A minibinder against a HicB family antitoxin from Chloroflexota

The surface covered by the binder was a largely nonpolar face of a HicB family antitoxin from Chloroflexota. It ran from an extended segment near the amino terminus, across a helix, to the exposed edge of a sheet, with acidic side chains around its rim. The binder had 82 residues in three helices, and its second and third helices made most of the contacts.

Target sequence: MADVAINAPLVEEGPPVPPEIAAQVEAYLRKPYHKVISGDADEGFLVQVVELPGCMTAAETEAEAIAQLPEAMTLWLEVMLLDGNPIPEADRDPAYSGRLHVRMPKSLHERLVKQADREGTSLNQWVVSLLSLGAGGAD

Starting binder: SKKKKIISVLDKLMAILGEAVNETTYNYRIKLLLHIILSFFKIKKKGISEIIYKQIVELLKQFGYEIDEDKIEEILKELDED

Modelled complex:
């Protein structure tokens, strides 16, 4: 049998979320959350919501990934609201959130990943160290 | 198979999260984790899988549990196995 058949029982339709949660989801979907698109035609495309860890979706094309994002956001919000977890605010106007949305060449991304691995550090920590050196050292 | 890897990883992640407040919450957690895991298989050809690893770690922290990040990464590396 196809591998997909087993996934269906694991994600079968459950009861809908309570109306008050559905209303909260709709309100959050209108907030100015930041989105990042990564990948290319060979790897596939990933869309992530910056402020909402794990809120993402993937597709073979950029357009498909973007079109799927509201459903992925709805699911993420439903889970967090059902669990009673706080929802991170959209980063509308903090002076400095500490988060940065950057697009870069695929070759630079690969180089950064390999460098972080050699240094025994996370990609994020490695990128921050490089940025700190360049930005902080200038002043 | 891919199916067996997905079920194995899902089971391990759900065990780490502990009990949900009710059955609806439990089912929705499964939906979310499965959605993320399936994204591994749609785009896992290069470095993007590392991004997904980090997202799952941060998601689990969002649930508010104290979680050993190395253990989570070990579980998720099962998705990369042949």
């Amino acid at each position: 049998m196809a591998d997909v058949a087993i996934n269906a029982p694991l994600v079968e339709e459950g009861p809908p979320v309570p109306p008050e949660i559905a209303a909260q989801v709709e309100a959050y979907l209108r907030k100015p959350y930041h989105k990042v698109i990564s990948g290319d035609a060979d790897e596939g495309f990933l869309v992530q919501v910056v402020e909402l860890p794990g809120c993402m979706t993937a597709a073979e094309t950029e357009a498909e990934a973007i079109a799927q994002l509201p459903e992925a956001m709805t699911l993420w919000l439903e889970v967090m609201l059902l669990d009673g977890n706080p929802i991170p605010e959209a980063d509308r106007d903090p002076a400095y959130s500490g988060r940065l949305h950057v697009r870069m060449p695929k070759s630079l991304h690969e180089r950064l990943v390999k460098q972080a691995d050699r240094e025994g550090t996370s990609l994020n920590q490695w990128v921050v160290s490089l940025l700190s050196l360049g930005a902080g050292g200038a002043d | 198979s891919k199916k067996k890897k997905i079920i194995s990883v899902l089971d391990k992640l759900m065990a780490i999260l502990g009990e949900a407040v009710n059955e609806t919450t439990y089912n929705y957690r499964i939906k979310l984790l499965l959605h993320i895991i399936l994204s591994f298989f749609k785009i896992k050809k290069k470095g993007i899988s590392e991004i997904i690893y980090k997202q799952i770690v941060e998601l689990l922290k969002q649930f508010g549990y104290e979680i050993d990040e190395d253990k989570i990464e070990e579980i998720l590396k099962e998705l990369d196995e042949d």

All structures and binding effects described here were computed, and would need experiments to confirm them. Each candidate was made from the best design so far and compared with it.

The first candidate was Y28L+K45E. Binder Y28 lay against target V17, E78 and L82, and loop residue K45 against target E43. The variant gave a predicted loss of affinity. The leucine reached target L75 and E78 but not V17 or L82, while the glutamate put a negative charge beside target E43. Either reduced coverage or repulsion could have been responsible.

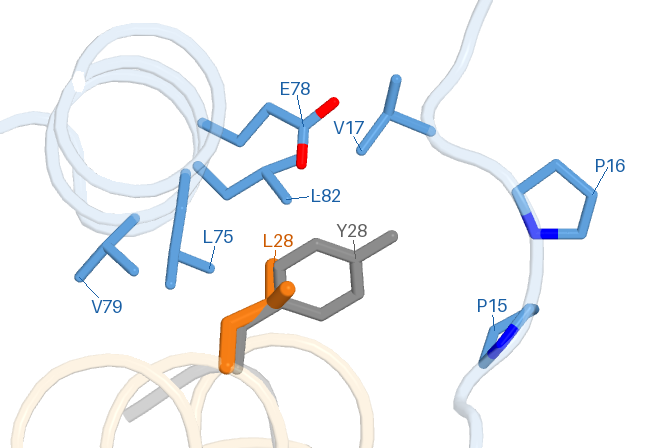
Y28L near target V17, L75, E78 and L82, with the old side chain gray, the new one orange and target residues blue. Throughout, dashed lines are the polar contacts of just the one model drawn; the discussion ignores those that don't recur across predictions.

In T25S+H35P, binder T25 had only grazed target L82 and D83, whereas H35 had rested on target T57 and hydrogen-bonded to the backbone of M56. Under these changes, modelled binding was far worse. The serine bonded to target D83, but the proline held no lasting contact, and binder L32 lost target L75. Proline lacks the amide hydrogen that a helix needs, making it the likelier cause.

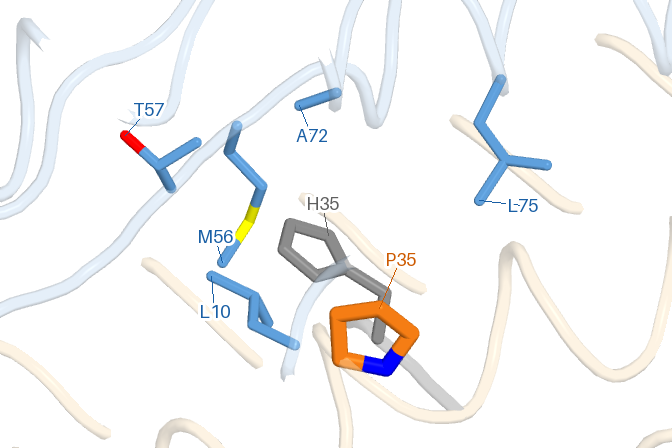
H35P with target M56, T57, A72 and L75.

S39V replaced a serine in the second helix that scarcely reached target T57 and A58. With the binder taking on this change, the predicted result was an improvement in binding, and it was carried forward. The valine settled against target T57, and elsewhere binder L34 met target L10 and Y28 bonded to the backbone of target P15. A small branched hydrocarbon probably filled the space beside the sheet better than a hydroxyl group.

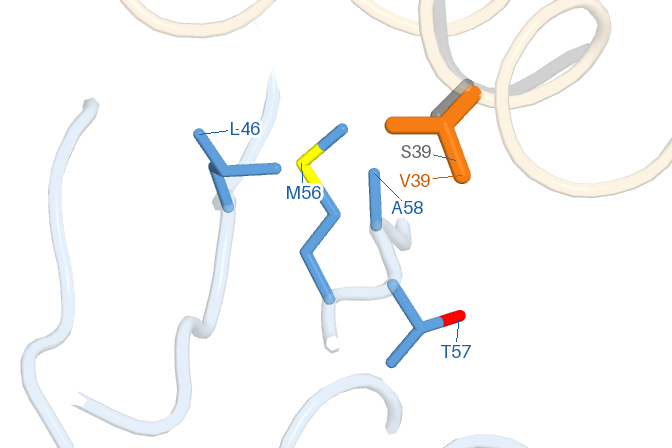
S39V beside target M56, T57 and A58.

L34M+K42I altered binder residues that touched target L10 and A58, respectively. The pair merited attention because it severely impaired predicted binding. The isoleucine covered target A58 and A59, but the methionine left L10 and only brushed A8. Losing that nonpolar contact may have mattered, as may removing a positive charge facing an acidic surface.

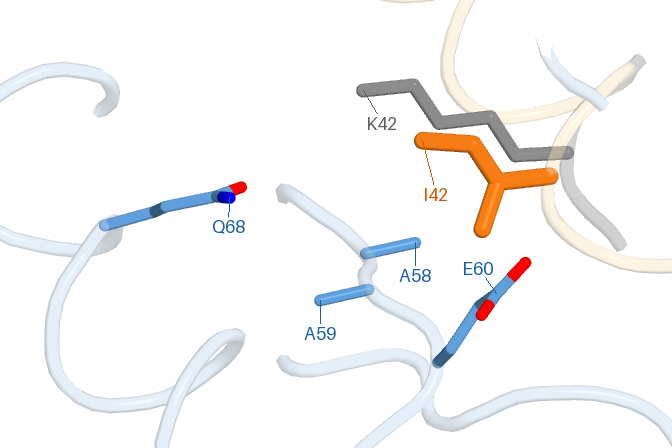
K42I near target A58, A59, E60 and Q68.

K54Q changed a lysine in the binder's third helix that had no persistent partner on the target. The variant's predicted affinity was about level, and it was not retained. The glutamine came just within reach of target H101, which suggested a position at the margin of the site.

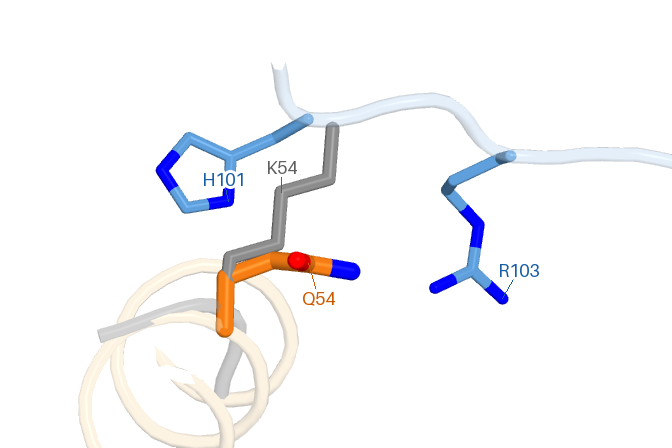
K54Q near target H101 and R103, with the old binder laid onto the new pose.

H35Q+I48L replaced the binder histidine that engaged target T57 and the M56 backbone, along with an isoleucine resting on target L46. Under these changes, computed binding was better, and both joined S39V in the best design so far. The glutamine lay against target A72, and the leucine kept target L46. Binder V39 moved from target T57 to M56, while Y28 gained target L75 and I43 gained A59. The helices may have seated more comfortably, but neither change could be credited alone.

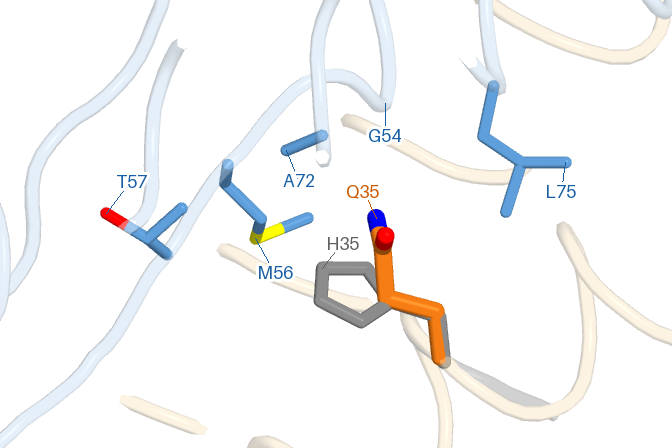
H35Q among target M56, T57, A72 and L75.

K31M replaced a binder lysine that lay across target V11 and L75. When the binder took it on, the result was a large predicted loss of binding. The binder adopted a different pose, with the methionine against target W76 and V79. Since methionine resembles lysine in length but is uncharged, the charged tip may have helped to fix the binder's orientation.

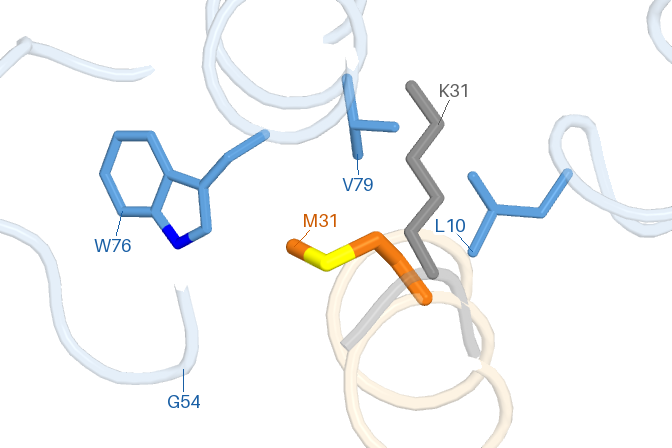
K31M with target W76 and V79, the old binder laid onto the new pose.

In K2R+K44R, binder K2 had grazed target I6, and K44 had formed a hydrogen bond with target E43, backbone to backbone. The pair was of interest in that it hardly moved predicted binding, and it was set aside. R2 found no stable partner, and R44 only skimmed target E43. Both changes preserved positive charge at the periphery, which may explain the tolerance.

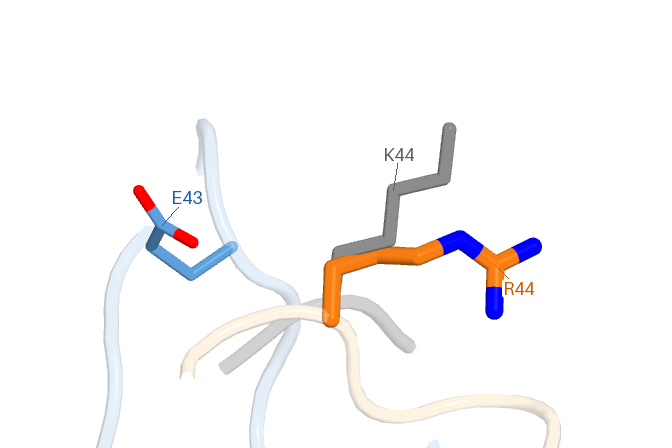
K44R beside target E43.

I43K changed a binder loop residue that nestled among target G44, L46, A58 and A59. The variant showed a drop in predicted affinity. The lysine left this patch and made only a glancing contact with target E43. The small nonpolar hollow apparently needed a compact hydrophobic side chain, and a nearby opposite charge did not compensate.

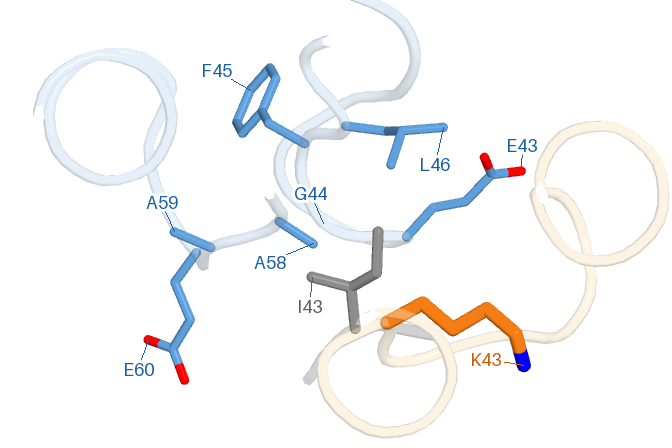
I43K among target E43, G44, L46, A58 and A59.

K31Q+Q55M removed the binder lysine on target V11 and L75, and a glutamine that lay on target M56 and hydrogen-bonded to the G54 backbone. Under this pair, modelled binding was much worse. Q31 touched target E13 and L75 and bonded to the E12 backbone, while M55 spread over target Q48, P53, G54 and M56. The new contacts may not have repaid the loss of a charge at one position and a backbone hydrogen bond at the other.

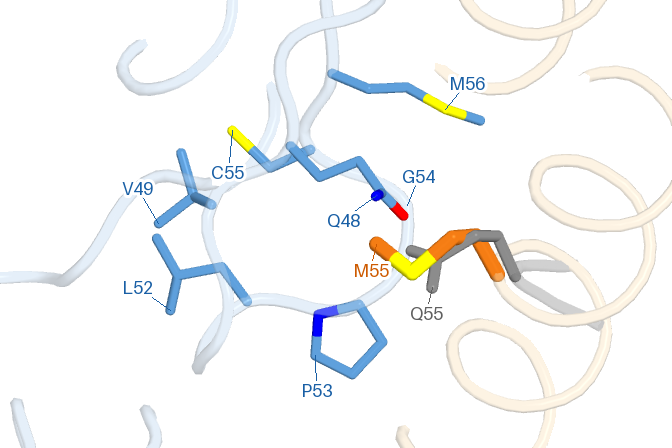
Q55M beside target Q48, P53, G54 and M56.

Q55N shortened that same binder glutamine at target G54 and M56. Had the binder adopted it, the expected result would have been essentially no change in binding, and glutamine stayed. The asparagine still bonded to the target G54 backbone and lay against M56. The amide group therefore seemed to matter more than the length of its stem.

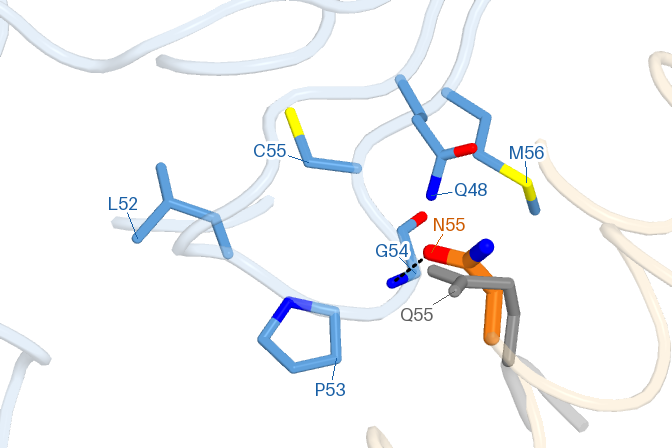
Q55N beside target G54, C55 and M56.

K31W put a large ring in place of the binder lysine spanning target V11 and L75. It was notable because it weakened predicted binding. The pose shifted, the tryptophan turned toward target E13, G14 and P15, and the binder's first helix lost its hold on target I6 and L10. Like methionine and glutamine, tryptophan lacked the charge and failed to keep target V11.

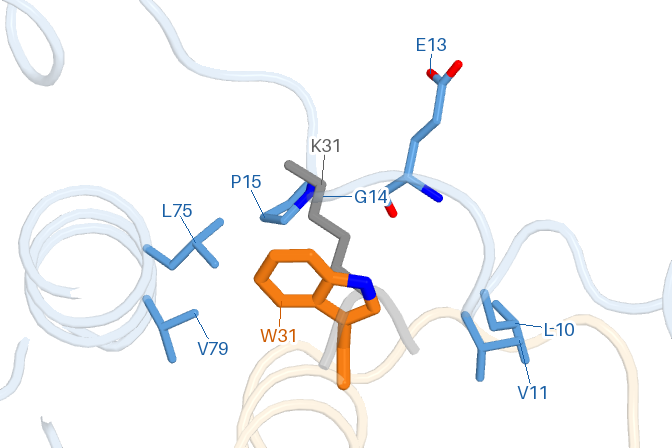
K31W near target V11, E13, G14, P15 and L75.

I7L+L48V changed binder residues resting on target L10 and L46, respectively. The variant registered a loss in computed affinity. Neither replacement maintained contact with the target. Valine was probably too short to reach target L46, and leucine's different branching may have suited position 7 poorly.

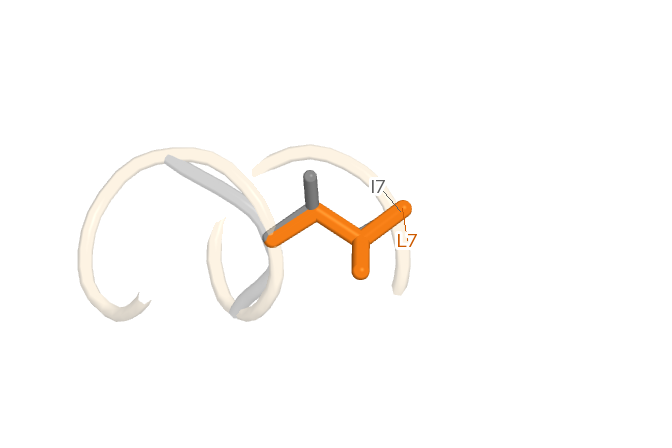
I7L, with the old binder laid onto the new pose and no target residue close enough to draw.

K54Q was then tested on the design carrying Q35 and L48, where the binder lysine again had no regular contact. Under this change, predicted binding was practically unaffected, and the lysine remained. The glutamine also stayed clear of the target, as would be expected at a position facing solvent.

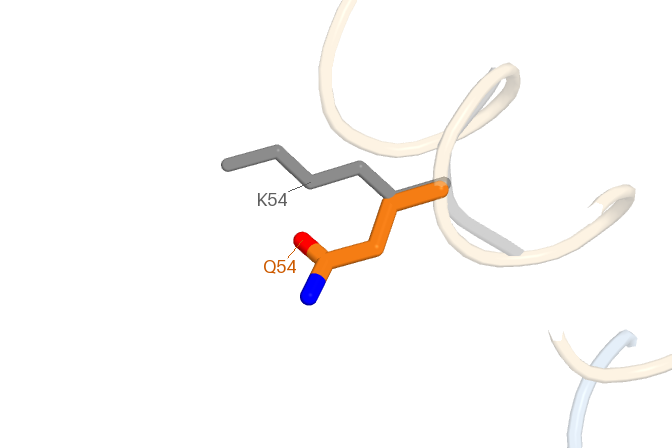
K54Q, with no target residue near enough to be shown.

In K31Q+I51L, binder K31 had bridged target V11 and L75, and I51 had touched target L46. Giving the binder these changes resulted in a large loss of modelled binding. The glutamine retained only target L75, and neither L51 nor binder L48 held target L46. The result fitted a need for lysine at position 31, although uncovering target L46 could also have contributed.

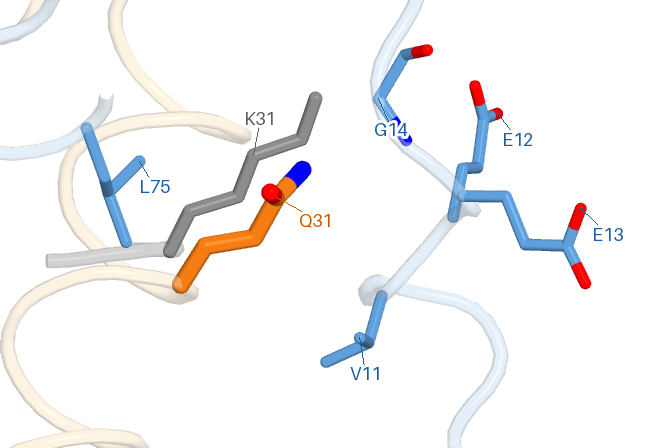
K31Q near target V11, E12, E13 and L75.

K3E reversed a charge near the binder's amino terminus, where the lysine by then had no sustained target contact. It was informative because it left predicted binding about the same, and it was not kept. The glutamate likewise found no partner, and was probably too exposed for its charge to matter.

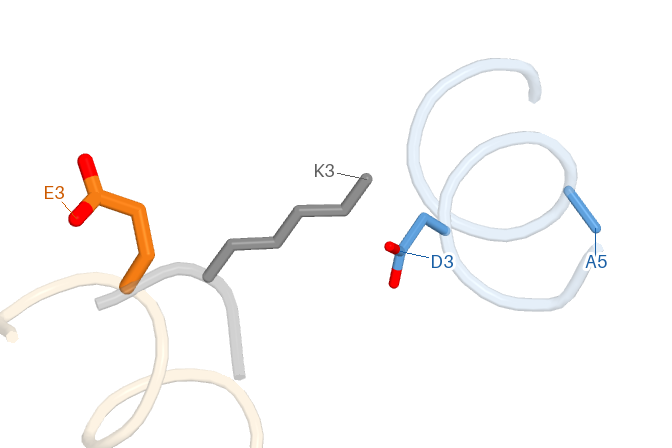
K3E near target D3 and A5.

N27Q+L32Q replaced a binder asparagine that skimmed target V11 and E12, and a leucine set among target L75, W76 and V79. The variant's predicted affinity fell sharply. Q27 remained peripheral, while Q32 kept target L75 and V79 but lost W76. Placing a polar amide in this hydrophobic center was the more plausible cause, though it was not tested separately.

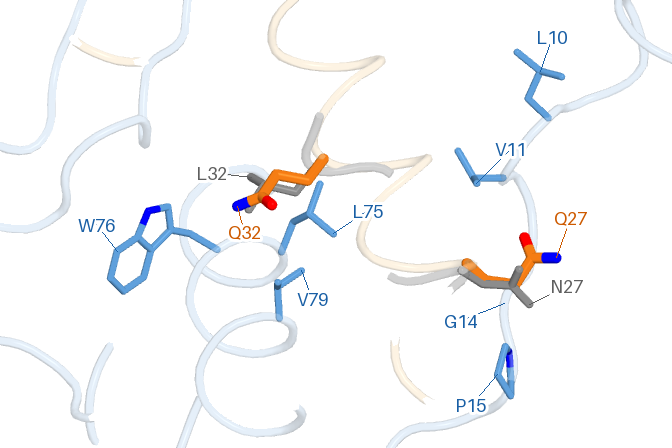
L32Q and N27Q with target V11, P15, L75, W76 and V79.

K3L made the unengaged binder lysine at position 3 nonpolar. Under this change, computed binding was little altered, and it was not adopted. The leucine merely brushed target I6 and L10. Together with K3E, this suggested that the position contributed little to recognition.

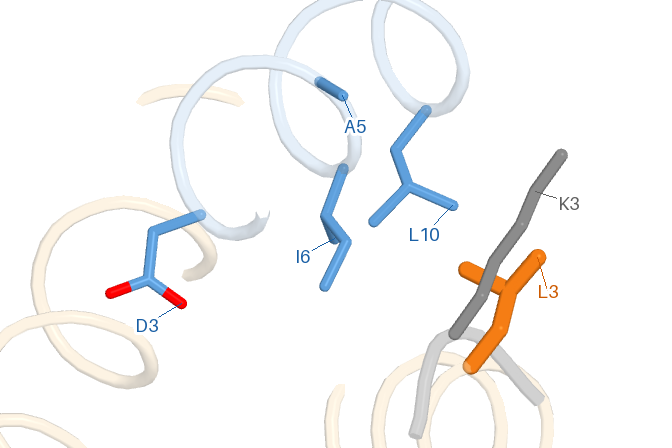
K3L near target I6 and L10.

R29E changed the binder arginine that formed a salt bridge with target D83. With glutamate in its place, the predicted result was a large loss of binding. Like charges now faced each other, and although binder T25 bonded to target D83, T24 lost target L82 and Y28 lost L75. Turning attraction into repulsion probably loosened this end of the helix.

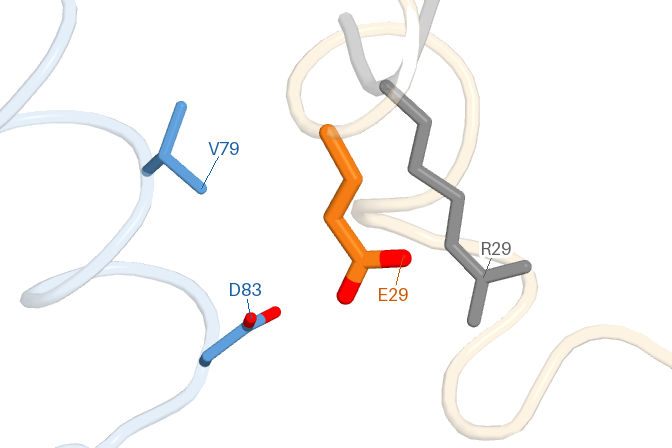
R29E near target V79 and D83, with the old binder laid onto the new pose.

The best design overall carried H35Q+S39V+I48L. Its predicted binding was far better than that of the starting design, and its interface was modelled with confidence.

Final binder: SKKKKIISVLDKLMAILGEAVNETTYNYRIKLLLQIILVFFKIKKKGLSEIIYKQIVELLKQFGYEIDEDKIEEILKELDED

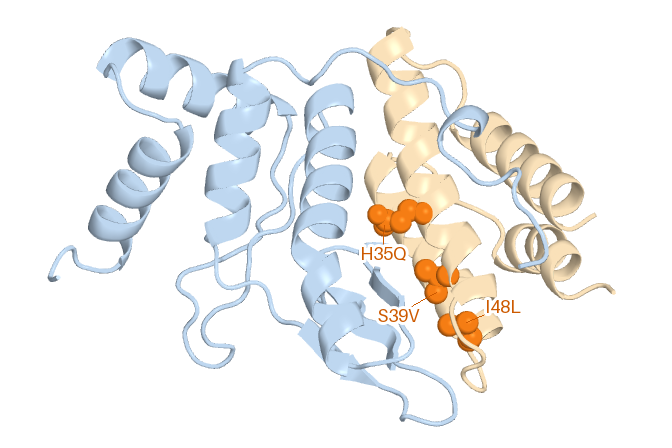
The final complex, with the target pale blue, the binder pale orange and side chains that differ from the start as orange spheres.

The predictions favored a nonpolar center bordered by specific polar contacts. Single changes gave the clearest evidence: the binder did best with arginine at 29 opposite target D83, lysine at 31 across target V11 and L75, valine at 39 beside target M56 and T57, and isoleucine at 43 in the hollow by target L46 and A58. Position 55 accepted either amide side chain, both bonding to the target G54 backbone, and positions 3 and 54 were tolerant.

Paired changes, less conclusively, supported binder Y28 over target V17 and L82, L32 against target L75, W76 and V79, Q35 near target A72, I7 and L34 on target L10, and L48 and I51 on target L46. The predictions disfavored acidic groups facing target D83 or E43, polar groups at the hydrophobic anchors, proline within the second helix, side chains too short to reach their partners, and every uncharged replacement tried at position 31.